# Replacements in a nanobody against a VOC domain-containing protein

The target is a VOC domain-containing protein from the Terrabacteria group.

Target sequence: MIKGINHIGMAVKSIDETLGLLSGIFGAKEIGRKAFPDIGQTSCLVVIGDSKYELMEPLGSEGIVPKFLAKNGEGFHHISLVSNDLDADCANLESHGVKIIARAGTTAFTHPKTTGGIVYEIEEIKG

Starting nanobody, numbered sequentially along the chain: QVQLAETGGGLVQPGGARTLSCAASESLLLFDTVGWYRQAPGKPRELVAEIDNYGIRNYGDSLKGRFTISRDNAANTVNLQMNNLAPEDTALYYCNALISWKGDKDNYWGQGTQVTVSS

Modelled complex:
Amino acid sequence: MIKGINHIGMAVKSIDETLGLLSGIFGAKEIGRKAFPDIGQTSCLVVIGDSKYELMEPLGSEGIVPKFLAKNGEGFHHISLVSNDLDADCANLESHGVKIIARAGTTAFTHPKTTGGIVYEIEEIKG
Amino acid sequence: QVQLAETGGGLVQPGGARTLSCAASESLLLFDTVGWYRQAPGKPRELVAEIDNYGIRNYGDSLKGRFTISRDNAANTVNLQMNNLAPEDTALYYCNALISWKGDKDNYWGQGTQVTVSS
Repeated sequence: MIKGINHIGMAVKSIDETLGLLSGIFGAKEIGRKAFPDIGQTSCLVVIGDSKYELMEPLGSEGIVPKFLAKNGEGFHHISLVSNDLDADCANLESHGVKIIARAGTTAFTHPKTTGGIVYEIEEIKG
Repeated sequence: QVQLAETGGGLVQPGGARTLSCAASESLLLFDTVGWYRQAPGKPRELVAEIDNYGIRNYGDSLKGRFTISRDNAANTVNLQMNNLAPEDTALYYCNALISWKGDKDNYWGQGTQVTVSS
């Protein structure tokens, strides 16, 4: 079952420049930063109030973030949703015609053409 | 910049009870799990109790029934009720908060609060 939003993903040119802006206007706070070279990005988790945001900047010239920036500029990339049963939620999505385009470990992504132009990340979190 | 602060430690008699509390600088709802670990001298750090955003609790082996974890969202604290304490419960108790990142896990730790059970 989908339990709620984990975070909102945003493609940005510079984490530091975007974080500086969001900190100044909304009181955003960085809570973690990590490089993901295998997918070509550095990610920064940011909190505004009770909500969590992932700022994604390029790490190199390849991967989803540079392609997104080239086509769209900076903007919202994905919504991450919490699942307590990834297999069941993915089966339900597929039964509604949603295409799962990547699945690794506890994470799955939807193809935006099958979800109204929006990428959804489904992350399984079990207690 | 996440800060966790433990309170409630101290000296306690065998068979006694104690409540530990952990306060966070950010909303505890932002973390995937929050909980308590402990480390006795010469031993590895071990899970005492954890609770997720949906109220699911896990306890370390043999601690269930004596220890109870709870979350107070209004106070933004995670609390550990410890009952029937014994000398083997003497340890440094750490608050922990966890965030999962695309298969990776980041842990945030407090400085710890000492619980000492002595006769």

All structures and effects on binding described here are computed from a model's assessment of the interface, rather than measured.

## Design 1: Y108F

Y108F, in CDR3, leaves predicted binding about the same. Phenylalanine lacks the hydroxyl that hydrogen-bonds to the backbone of target I31 and only grazes that residue, so the bond appears dispensable. The starting nanobody remains the working design.

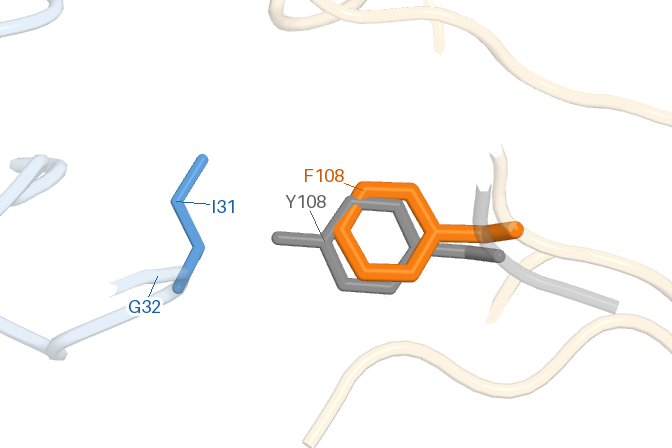
Y108F near target I31 and G32, with the old side chain gray, the new one orange and target residues blue. Only one of the repeated predictions is pictured each time, with dashes for its possible hydrogen bonds; only those that persist from model to model count as bonds in the text.

## Design 2: W101L

The CDR3 replacement W101L ranks level with the working design and is not kept. Tryptophan covers target G32 to K34, F36 and S43 to L45, while the smaller leucine touches F36, L45 and E54. Binder D106 loses its salt bridge to target K34, but binder S100 gains a hydrogen bond to target E123, which may compensate.

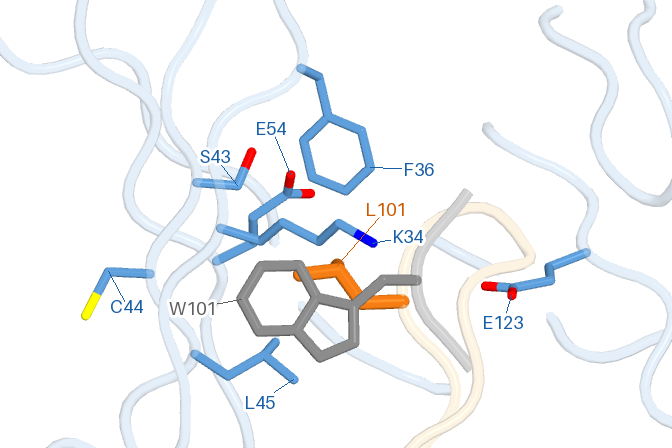
W101L among target K34, F36, L45, E54 and E123.

## Design 3: D106G

D106G, also in CDR3, is predicted to impair binding and is dropped. It removes the aspartate paired with target K34, and no reliable pose emerges. Design 2 loses that bridge without penalty, so glycine's flexibility may contribute here.

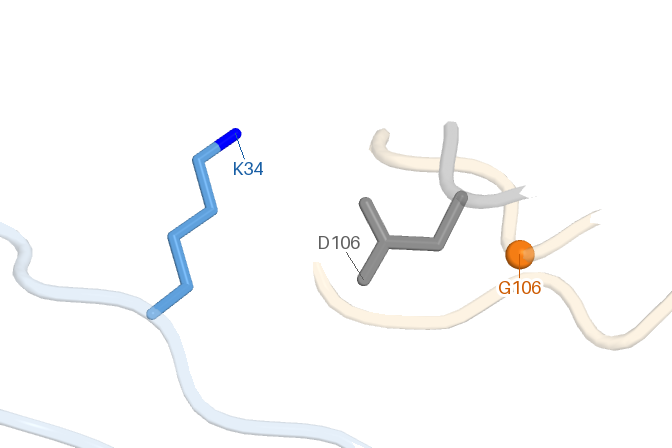
D106G beside target K34.

## Design 4: D52N

With D52N in CDR2, the nanobody ranks higher and becomes the working design. Aspartate rests against target G127, whereas asparagine scarcely reaches it, so contacts do not explain the gain. Removing a negative charge near the target's C-terminus may help.

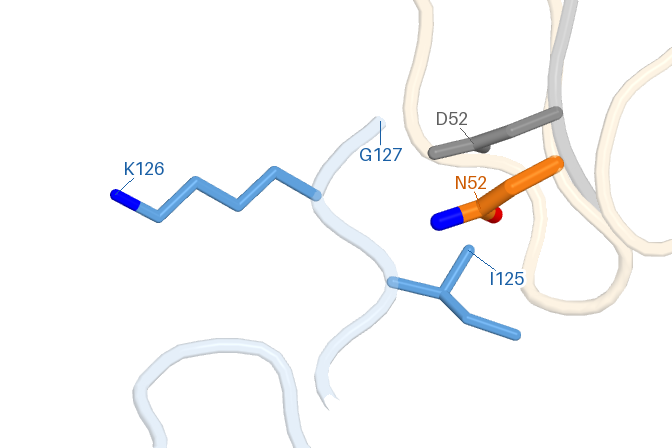
D52N near target I125, K126 and G127.

## Design 5: Y108E

Y108E makes little difference in silico and is set aside. Glutamate gives up the hydrogen bond to target I31 and finds no lasting partner, again suggesting that this CDR3 side chain contributes little.

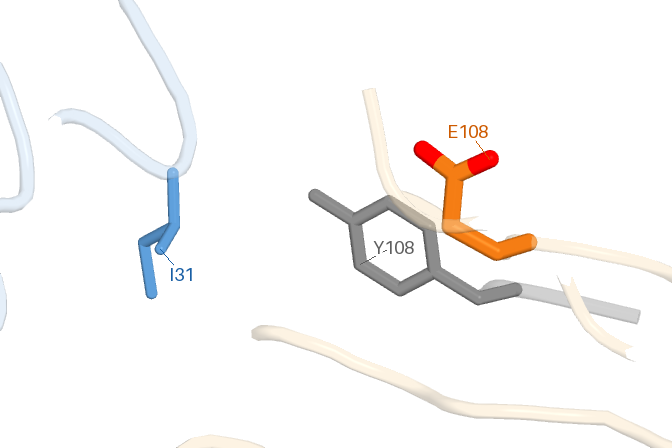
Y108E beside target I31.

## Design 6: K102E

K102E makes the nanobody less likely to bind, by the model, and is discarded. The CDR3 lysine lies against target I39 and forms salt bridges with E54 and E121. Glutamate would plausibly repel those acids, although its pose is uncertain.

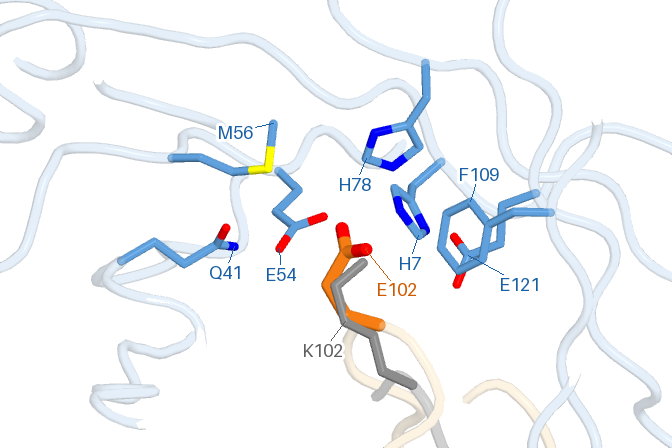
K102E among target H7, Q41, E54, H78 and E121.

## Design 7: L29R and D32E

Together, the CDR1 replacements L29R and D32E leave the ranking essentially unchanged, and neither is kept. Arginine makes a salt bridge with target D50, which leucine only brushes. Glutamate retains contact with target I125 but loses aspartate's bonds to N6 and K52. Contacts also shift at binder E26, W101 and K102, so gains and losses may cancel.

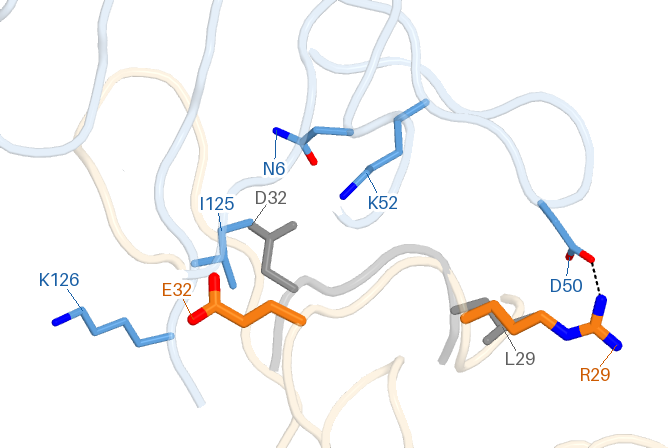
L29R and D32E with target N6, D50, K52 and I125.

## Design 8: S27P and S100E

The pair S27P and S100E underperforms in silico and is dropped. In CDR1, proline removes the serine that hydrogen-bonds to target D50. In CDR3, glutamate brings negative charge to a position near target E123. Either could be responsible, and the model cannot place this nanobody reliably.

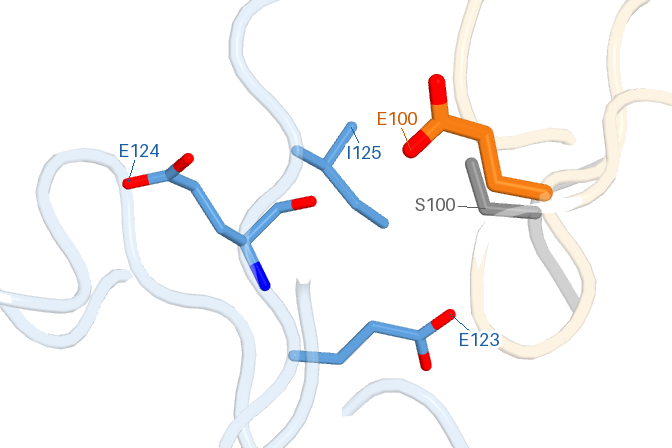
S100E near target E123, E124 and I125.

## Design 9: S100Y and W101Y

A design combining S100Y and W101Y ranks far lower and is rejected. In CDR3, a bulky ring replaces a serine that skims target E123 and I125, while a smaller ring replaces the broadly packed tryptophan. Crowding or lost packing is plausible, but the pose is unreliable and the two effects cannot be separated.

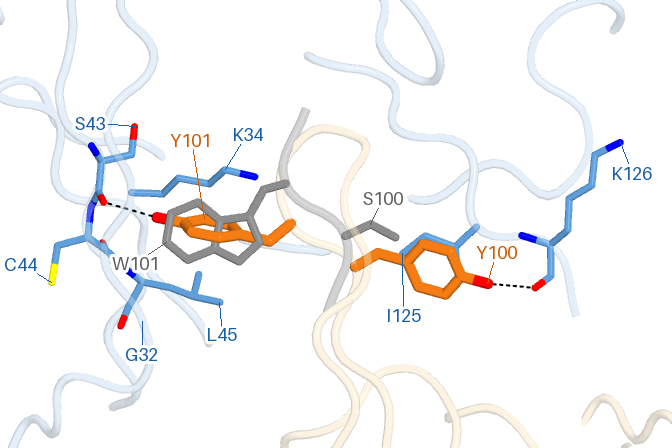
S100Y and W101Y with target K34, L45, I125 and K126.

## Design 10: L29A and S100I

Predicted binding holds steady with L29A in CDR1 and S100I in CDR3. Alanine settles against target D50, and isoleucine against target E123 and I125, firming up marginal contacts, while binder L30 loses touch with D50. The added packing brings no net benefit, and the working design stands.

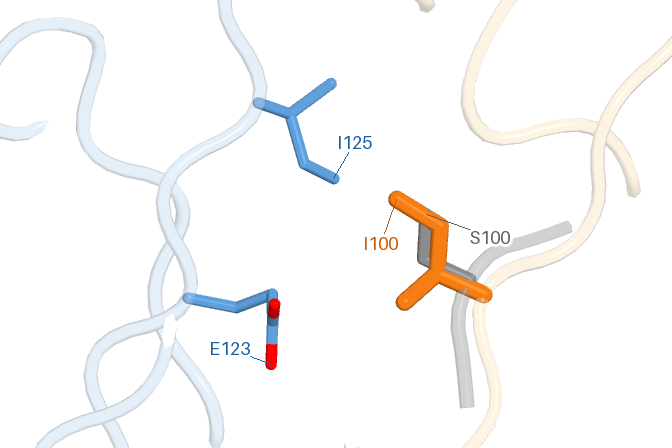
S100I beside target E123 and I125.

## Design 11: N58K

N58K, in CDR2, ranks about the same and is not adopted. Asparagine has only a glancing contact with target G127, and lysine makes no consistent one, so little appears to be at stake.

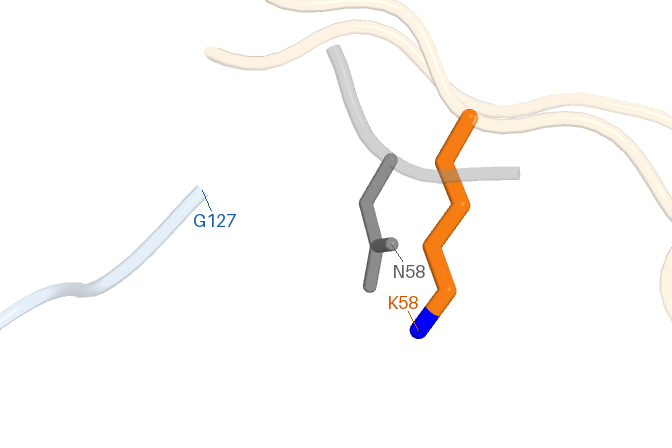
N58K near target G127.

## Design 12: L30S

The CDR1 replacement L30S is neutral by the model and is left behind. Serine loses leucine's packing with target D50 and S51 but keeps the V47 contact and the backbone hydrogen bond to K52. Binder L29 now meets target D50, perhaps offsetting the loss.

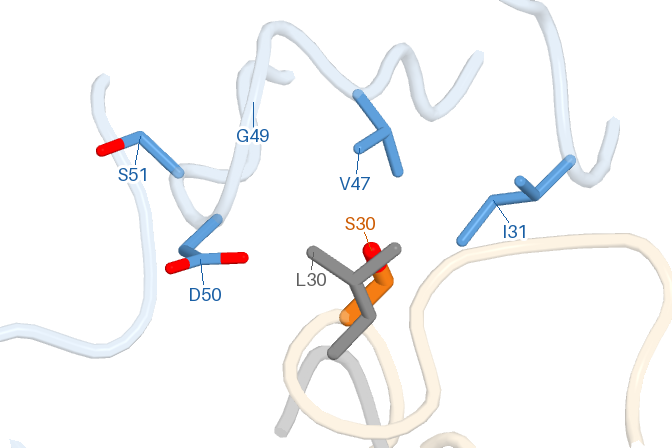
L30S among target V47, D50 and S51.

## Design 13: I56A

I56A, in CDR2, is predicted to improve binding greatly and joins D52N in the working design. Both side chains touch target G127, but binder N52 now packs against target I125 and hydrogen-bonds to the backbone of K126. The smaller residue probably lets the loop fit the target's tail more closely, even though binder D32 now sits near the like charge of target E123.

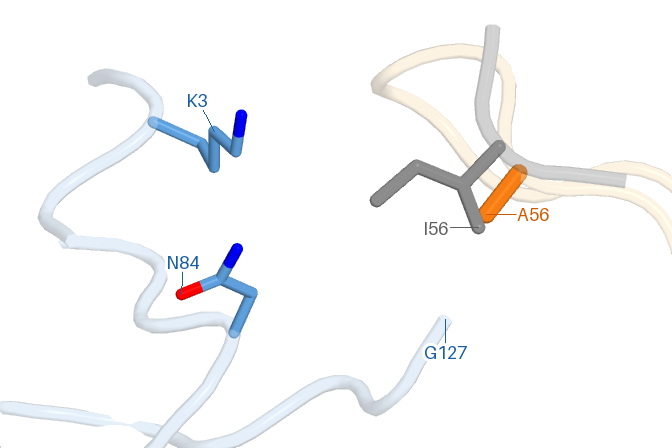
I56A with target K3, N84 and G127.

## Design 14: Y54V

Y54V underperforms severely in silico, so tyrosine stays. This CDR2 residue lies against target K3, V82, N84, I125 and G127 and hydrogen-bonds to the backbone of the last two. Valine reaches only K3, suggesting that tyrosine's size and hydrogen bonding anchor the loop.

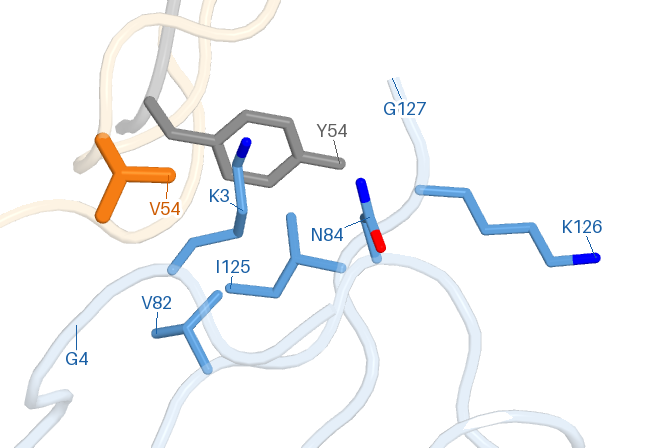
Y54V among target K3, V82, N84, I125 and G127.

## Design 15: D32L

With D32L in CDR1, the model finds binding far less likely, and the replacement is rejected. Aspartate hydrogen-bonds to target N6, pairs with K52 and touches I125. Leucine merely grazes target I31 in a shifted pose, where binder S27 and L30 lose their hydrogen bonds while F31 and S100 gain contacts. Since glutamate is tolerated alongside L29R, acidic character may matter more than the exact bonds.

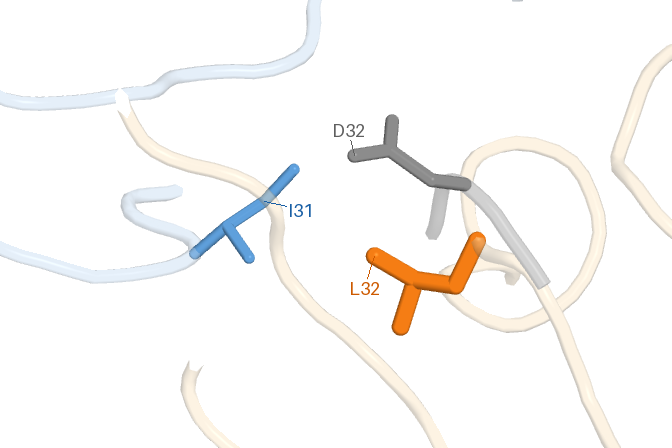
D32L near target I31, with the old binder laid onto the new pose.

## Design 16: E26D and S27D

E26D with S27D, both in CDR1, ranks lower and is not retained. Binder D26 gains a salt bridge to target K29, but D27 loses serine's hydrogen bond to target D50. Binder Y108 also loses its bond to target I31. Repulsion between D27 and target D50 is a reasonable explanation, though neither replacement is tested alone.

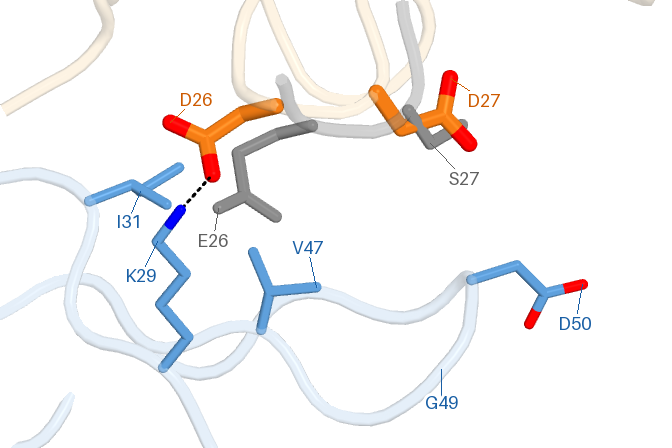
E26D and S27D with target K29, I31, V47 and D50.

## Design 17: L30V and K102H

L30V and K102H together outperform the working design in silico, and both are kept. In CDR1, valine preserves the contacts with target V47 and K52 and adds D50 and S51. In CDR3, histidine still lies against target F36 and I39, with a hydrogen bond replacing the salt bridge to E54. Binder I99 gains packing with target I31, while binder D104 loses packing with target K34. The gain cannot be assigned to either replacement alone.

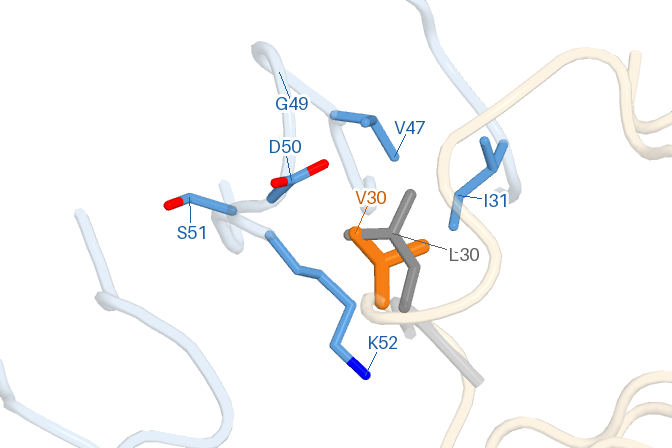
L30V among target V47, D50, S51 and K52.

## The design carrying L30V, D52N, I56A and K102H

The best design overall ranks far higher than the starting nanobody, and its interface is predicted with confidence.

Final sequence: QVQLAETGGGLVQPGGARTLSCAASESLLVFDTVGWYRQAPGKPRELVAEINNYGARNYGDSLKGRFTISRDNAANTVNLQMNNLAPEDTALYYCNALISWHGDKDNYWGQGTQVTVSS

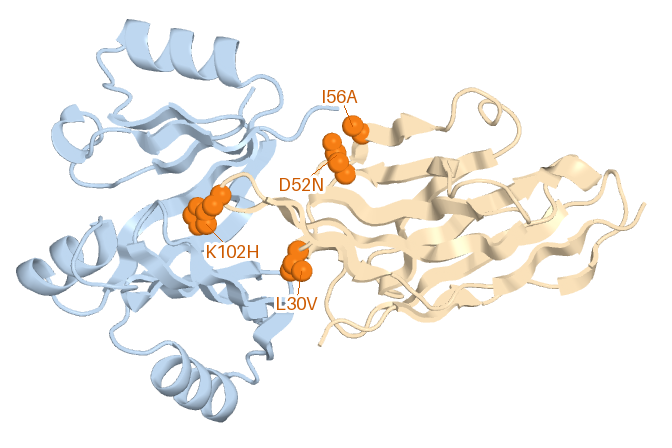
The final complex, with the target pale blue, the binder pale orange and the replaced side chains as orange spheres.

## What this target wants from a binder

In CDR2, the predictions favor tyrosine at 54, flanked by neutral asparagine at 52 and small alanine at 56, all fitted against the target's C-terminal tail. In CDR1, they favor an acid at 32 near target N6 and K52. Paired replacements also support, less directly, serine at 27 beside target D50 and valine at the fairly tolerant position 30.

In CDR3, they favor a hydrogen-bond donor such as histidine or lysine at 102, facing target E54, and aspartate over glycine at 106, near target K34. Hydrophobic tryptophan or leucine at 101 suits target F36 and L45. Binder positions 29, 58 and 108 tolerate the replacements tried.

The changes to avoid, by the model, are trading the ring at 54 for a small side chain, making 32 hydrophobic, adding an acid at 102 or probably at 27, and placing tyrosines at both 100 and 101.